A binder for Anti-silencing function protein 1 (ASF1), a histone chaperone, has to solve a problem of mixed chemistry. The site is a set of strands where valines, leucine and tyrosine lie beside arginines, bordered by polar loops. Covering the greasy parts also means accommodating the charges and backbone groups around them.

Target sequence: MSVVSLLGVNILNNPAKFGDSYQFEITFECLEALKSDLEWKLTYVGSATSSEHDQDLDTLLVGPIPVGVNKFIFEADPPDTSKIPDAEILGVTVILLTCSYDNREFVRVGYYVNNEYDSDELNADPPPKPIFEKVRRNILAEKPRVTRFAIKWLVLGA

Starting binder, a 64-residue minibinder: QFFDFDAELSERFRRKLDEFGEWDAEIAEELLREAREGGQRITEEYLDQILEAFKKMQRLEEER

Every structure and effect described here comes from a computer prediction, and none has been measured. Each variant is made from the running best, initially the starting binder, and compared with it. Swaps always refer to binder residues.

## Variant 1: positions 56 and 57

Can you tell me whether K56T+M57V improves or worsens binding to the target?

Prediction: It worsens it. In the binder's third helix, K56 reaches target V45, S47, A48, T93 and V94, whereas threonine reaches only A48. Valine at 57 keeps the methionine's contacts with target V94, Y112 and R145 but loses G110 and Y111. Both replacements are shorter and branch near the backbone, so lost reach is a plausible cause. The starting binder remains the running best.

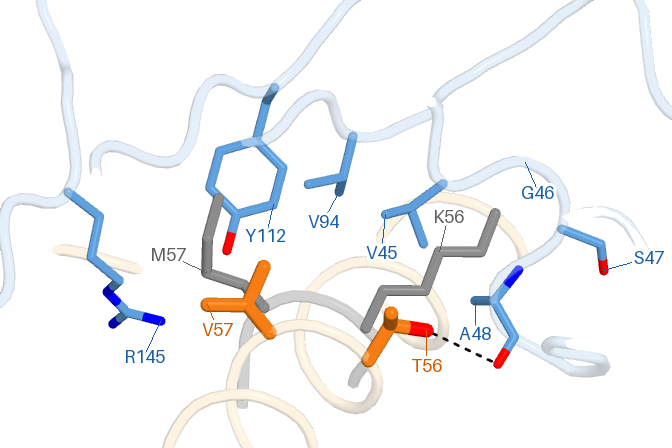
K56T+M57V beside target V45, A48, V94, Y112 and R145, with old side chains in gray, new ones in orange and target residues in blue. The close-ups each come from a single predicted structure, whose polar contacts are dashed; the text goes by what most predictions agree on, which may be fewer bonds.

## Variant 2: positions 52 and 63

Is E52V+E63Y deleterious to binding of the target?

Prediction: No, it is about neutral. Binder position 52 only grazes target A48 as either residue. Tyrosine at 63 keeps the backbone hydrogen bond to target R108 and adds packing against it, while binder R59 loses contacts with target S50 and S51. These changes may offset each other, and neither swap is kept.

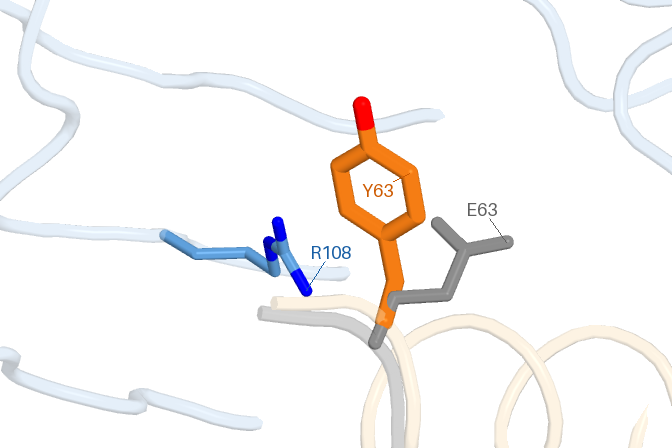
E63Y next to target R108.

## Variant 3: positions 45 and 61

Is binding gained or reduced with E45V+E61K?

Prediction: Neither; it is essentially unchanged. Binder E45 hardly meets the target, and valine makes no lasting contact. At 61, a salt bridge to target R145 gives way to two positive charges side by side. Tolerance of that reversal suggests the bridge contributes little. The running best stays the same.

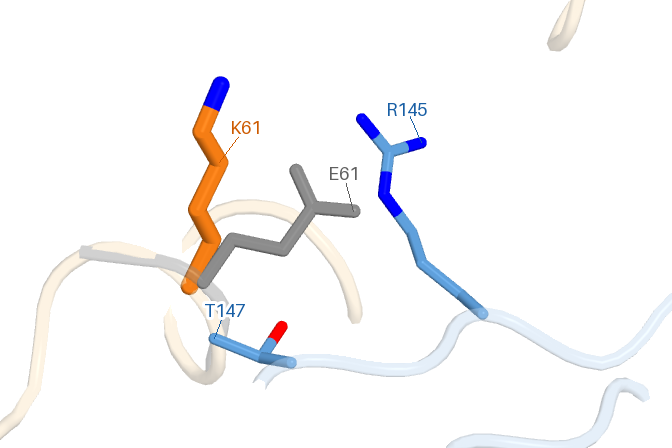
E61K near target R145 and T147.

## Variant 4: positions 39 and 59

I would be grateful to learn whether the G39V+R59H variant is expected to keep, gain or lose binding to the target.

Prediction: It is likely to lose a great deal. Binder G39, in a loop, forms a backbone hydrogen bond with target A124. Binder R59 lies along target residues S47 to S51 and forms a salt bridge with target D54. Valine restricts a loop more than glycine does, and histidine lacks arginine's reach, but the variant cannot be placed reliably, so its contacts are unknown. It is set aside.

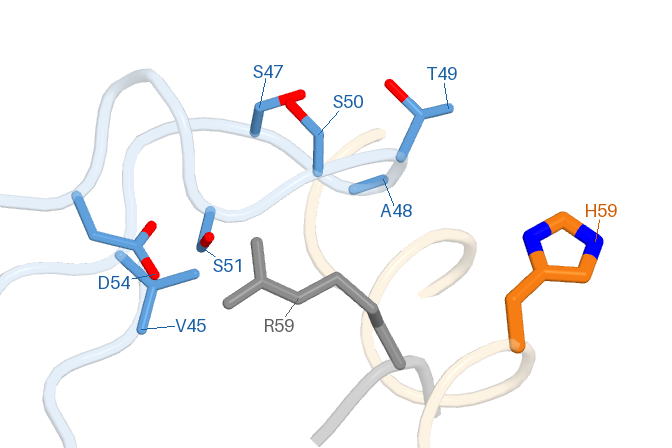
R59H, with the variant laid onto the earlier design's pose, near target S47 to S51 and D54.

## Variant 5: positions 46 and 61

Tell me whether the Y46G+E61L variant gains or loses affinity for the target.

Prediction: Neither; affinity is about the same. Glycine gives up binder Y46's packing on target G91 and V92 and its hydrogen bond to N114. Leucine at 61 trades the salt bridge for packing on target R108 and R145, with a backbone hydrogen bond to T147. A gain at one position could be masking a loss at the other. Neither swap carries forward.

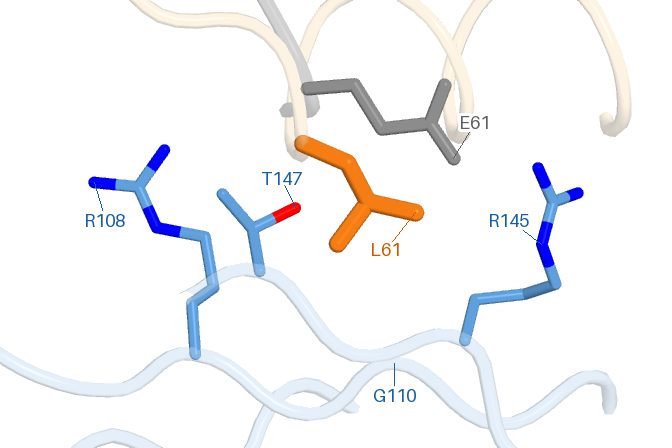
E61L among target R108, G110, R145 and T147.

## Variant 6: positions 26 and 50

Gain, loss or no change from E26M+I50T?

Prediction: Loss. In the binder's second helix, E26 forms a salt bridge with target K143, which uncharged methionine merely brushes. Binder position 50 has only marginal contact with target V92 before and after. The missing bridge may matter, though a polar threonine could also weaken the binder's own helix packing. The starting binder stays in place.

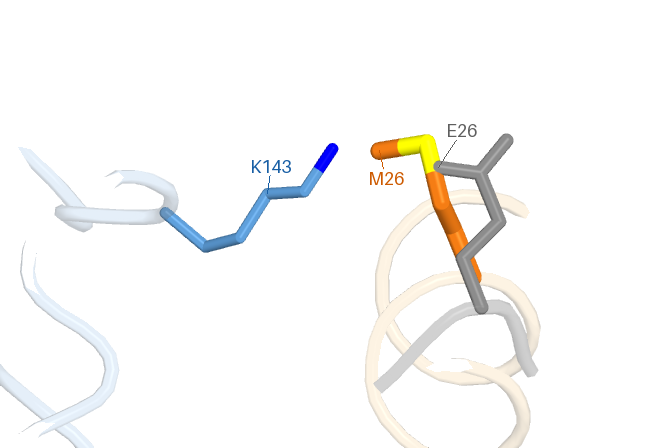
E26M beside target K143.

## Variant 7: positions 38 and 54

Can you tell me whether G38A+F54N improves or worsens binding to the target?

Prediction: It worsens it greatly. Binder G38, at the end of the second helix, makes a backbone hydrogen bond to target N123; alanine loses it and just skims E116, D120 and N123. Asparagine at binder position 54 replaces aromatic packing on target Y112 with a hydrogen bond. Either an altered helix end or the loss of a large nonpolar ring could be responsible. Both swaps are dropped.

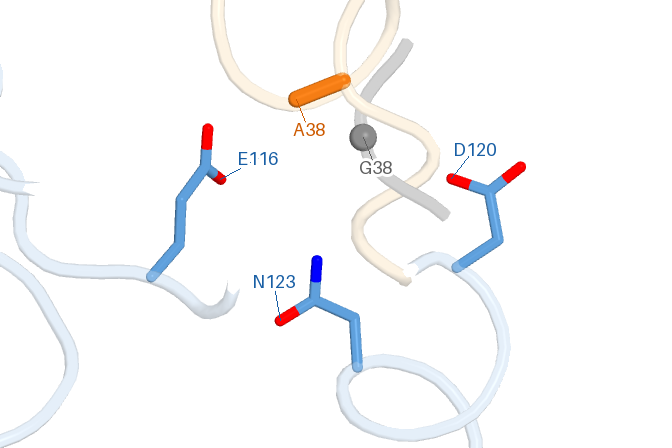
G38A near target E116, D120 and N123.

## Variant 8: positions 31 and 53

Is L31F+A53P deleterious to binding of the target?

Prediction: Yes, strongly deleterious. Phenylalanine at 31 touches the same target residues as leucine: V92, N114 and L140. Proline at 53 keeps target V92 but exchanges Y112 for T93, and binder Y46 comes away from target G91 and V92. Proline within a helix breaks its hydrogen bonding, making it a natural suspect, though the larger ring at 31 may contribute. The running best is unchanged.

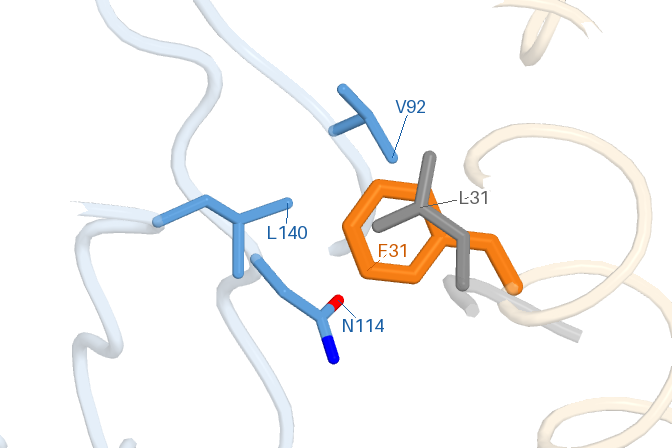
L31F against target V92, N114 and L140.

## Variant 9: positions 39 and 59

Is binding gained or reduced with G39L+R59K?

Prediction: Sharply reduced. Leucine at 39 rests on target D120 in place of the backbone bond to A124. Lysine at 59 keeps the positive charge but holds none of arginine's contacts, and the binder shifts on the target. Arginine's broad hydrogen-bonding tip may be needed, but positions 39 and 59 change together here as in variant 4, so their effects cannot be separated. The variant is not kept.

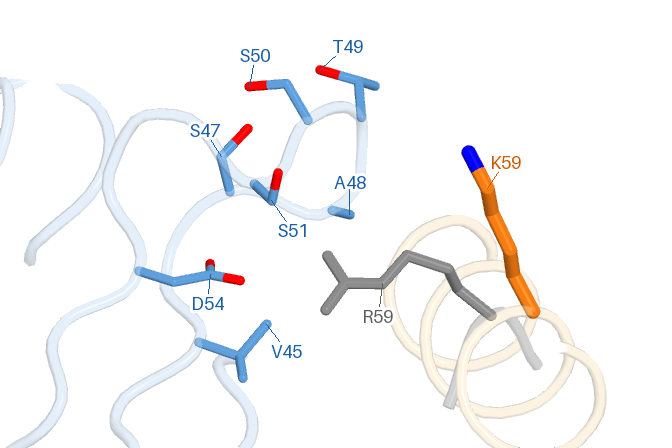
R59K near target S47 to S51 and D54.

## Variant 10: positions 34 and 61

I would be grateful to learn whether the E34M+E61F variant is expected to keep, gain or lose binding to the target.

Prediction: It is likely to gain binding. Methionine at 34 replaces a hydrogen bond to target N138 with packing on N138 and L140. Phenylalanine at 61 gives up the salt bridge and settles against target L96, R108, V109, G110, R145, V146 and T147. A flat ring may cover this patch more fully than the lysine or leucine tried earlier, although M34 could share the credit. E34M+E61F becomes the running best.

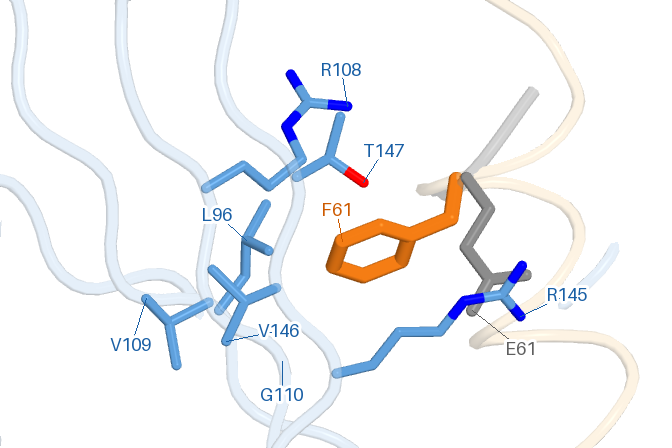
E61F among target L96, R108 to G110 and R145 to T147.

## Variant 11: positions 31 and 60

Tell me whether the L31Y+L60Y variant gains or loses affinity for the target.

Prediction: It loses much of its affinity. Tyrosine at 31 adds target Y112 and N114 to the leucine's contacts. Tyrosine at 60 stays on target V45 and L96, adding packing on R108 and a hydrogen bond to D54. Meanwhile, binder Q40 and Y46 lose contact with target N114. The new contacts do not explain the result; the rings may crowd spaces that suit smaller residues. Neither is retained.

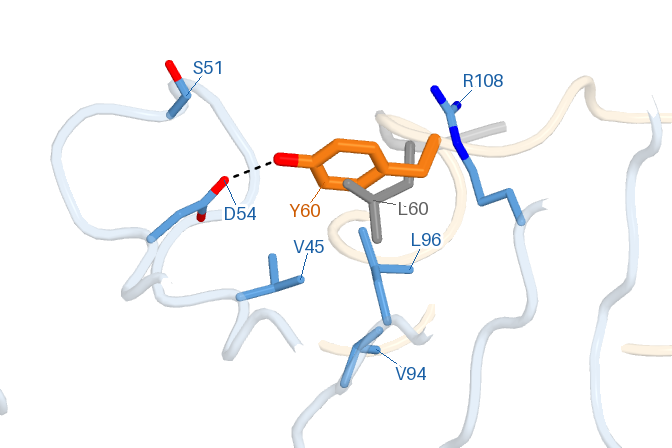
L60Y near target V45, D54, L96 and R108.

## Variant 12: positions 27 and 60

Gain, loss or no change from I27L+L60M?

Prediction: Loss. Binder position 27 still packs on target Y112, L140 and K143, and position 60 still packs on target V45 and L96. Binder Q40 and Y46 again lose target N114. With the same partners at both swapped positions, the contacts offer no clear cause, though side-chain shape may matter. The running best holds.

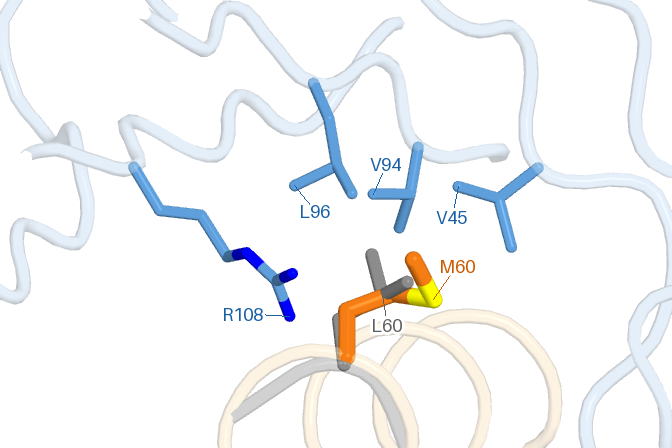
L60M beside target V45, V94, L96 and R108.

## Variant 13: positions 30 and 60

Can you tell me whether E30D+L60K improves or worsens binding to the target?

Prediction: Neither; it looks neutral. Aspartate at 30 stays on target L140 and adds a salt bridge to K143. Lysine at 60 still packs on target V45 and L96, while its tip bonds to S51 and D54. Binder R59 loses its own bridge to target D54, so that pairing is transferred rather than added, which may limit any benefit. The swaps are not carried forward.

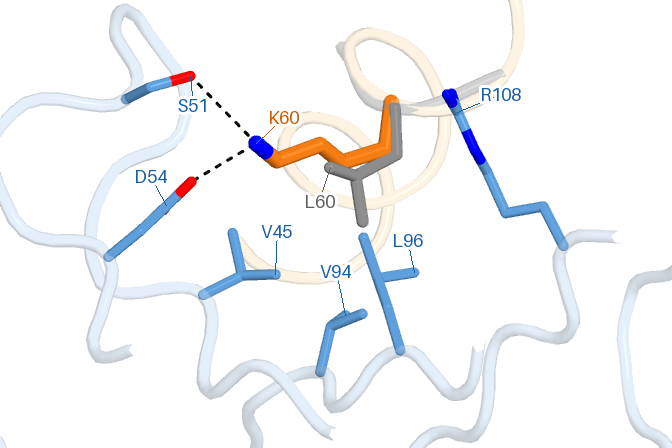
L60K near target V45, S51, D54 and L96.

## Variant 14: positions 55 and 57

Is K55R+M57A deleterious to binding of the target?

Prediction: Yes, deleterious. Binder position 55 scarcely reaches target A48 with either side chain. Alanine at 57 keeps target Y112 and R145 but loses V94, G110 and Y111. Together with variant 1, this suggests that methionine's length is useful for spanning the strands, though neither variant tests it alone. The running best keeps M57.

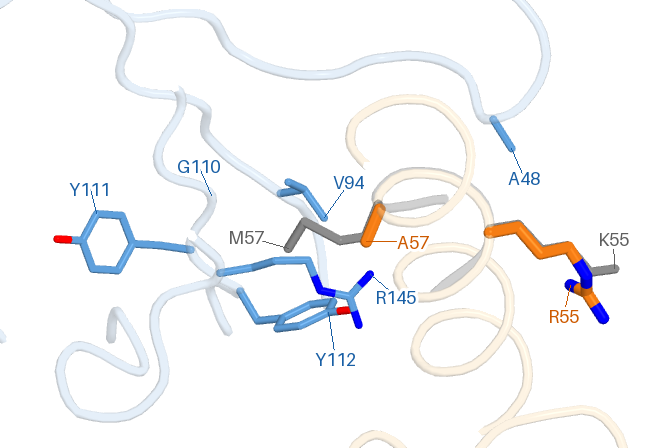
K55R+M57A with target A48, V94, G110 to Y112 and R145.

## Variant 15: positions 40 and 60

Is binding gained or reduced with Q40V+L60V?

Prediction: Gained. In the binder's loop, valine at 40 gives up a hydrogen bond to target N114, keeps packing on E116 and adds N123. Binder G39 regains its backbone bond with target A124, and binder L31 and M34 pack on N114. Valine at 60 keeps leucine's contacts with target V45, L96 and R108. The loop may sit better, or the smaller residue at 60 may ease the fit. Q40V+L60V joins E34M+E61F in the running best.

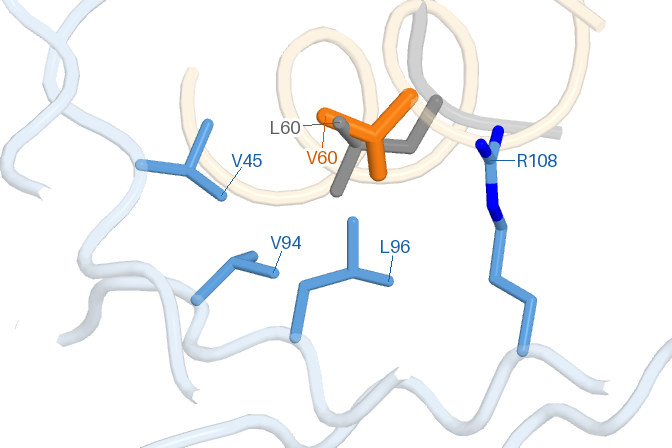
L60V against target V45, V94, L96 and R108.

## Variant 16: positions 30 and 41

I would be grateful to learn whether the E30R+R41Q variant is expected to keep, gain or lose binding to the target.

Prediction: It is likely to keep it. Binder E30 now only brushes target L140, and arginine there forms a salt bridge with target E142. Glutamine at 41 still packs on target A124 but loses the hydrogen bond to its backbone. One polar link replaces another, perhaps with little net effect, and the running best stands.

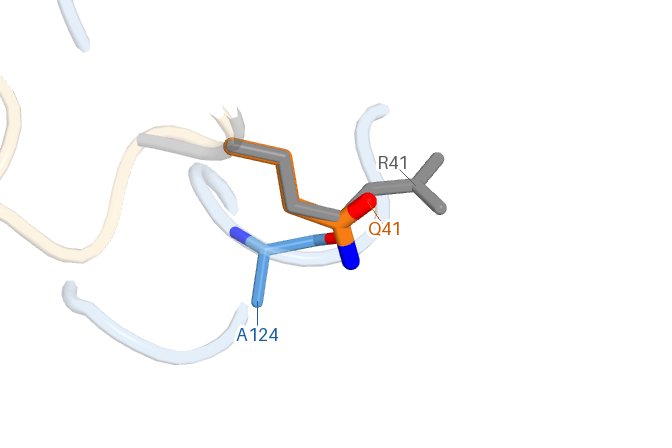
R41Q next to target A124.

## Variant 17: positions 23 and 52

Tell me whether the W23Q+E52F variant gains or loses affinity for the target.

Prediction: Neither; affinity is about unchanged. Binder W23 packs on target K143, a contact that glutamine does not sustain. Phenylalanine at 52 barely meets target A48, like the glutamate before it. Both positions appear peripheral to the interface, and neither swap is kept.

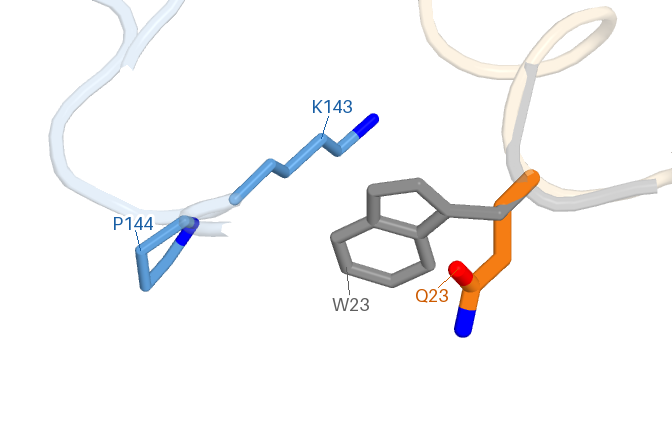
W23Q near target K143 and P144.

## The design and its target

The best design overall carries E34M+Q40V+L60V+E61F. It is predicted to bind far better than the starting binder, and its interface is modelled with confidence.

Final sequence: QFFDFDAELSERFRRKLDEFGEWDAEIAEELLRMAREGGVRITEEYLDQILEAFKKMQRVFEER

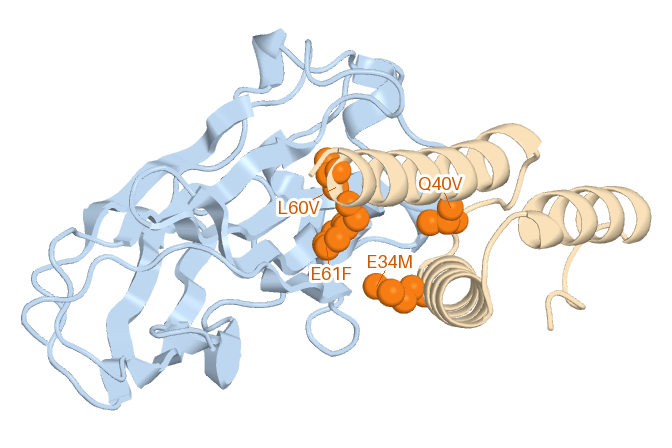
The whole final complex, with the target in pale blue, the binder in pale orange and the side chains that differ from the start as orange spheres.

Because every swap has a partner, advice about single positions is inference. The predictions favor nonpolar coverage of the target's strands by the binder's third helix: a long methionine at 57 across target V94 and G110 to Y112, a phenylalanine at 61 by target R108 and R145, and a compact valine at 60 on target V45 and L96. Binder A53 and F54 add packing on target Y112, while I27, L31 and M34 from the second helix cover the region around target L140 and N114.

Around that center, the predictions favor keeping binder K56 and R59 along the target's S47 to S51 loop, with R59 paired to target D54, and binder E26 opposite target K143. Near target N123 and A124, they favor glycines at binder positions 38 and 39, followed by valine at 40. Binder positions 23, 30, 45, 52 and 63 appear tolerant.

The changes to avoid, judging by these predictions, are shortening 56 or 57, replacing R59 or either glycine, placing rings at 31 or 60, putting proline at 53, and making 54 polar.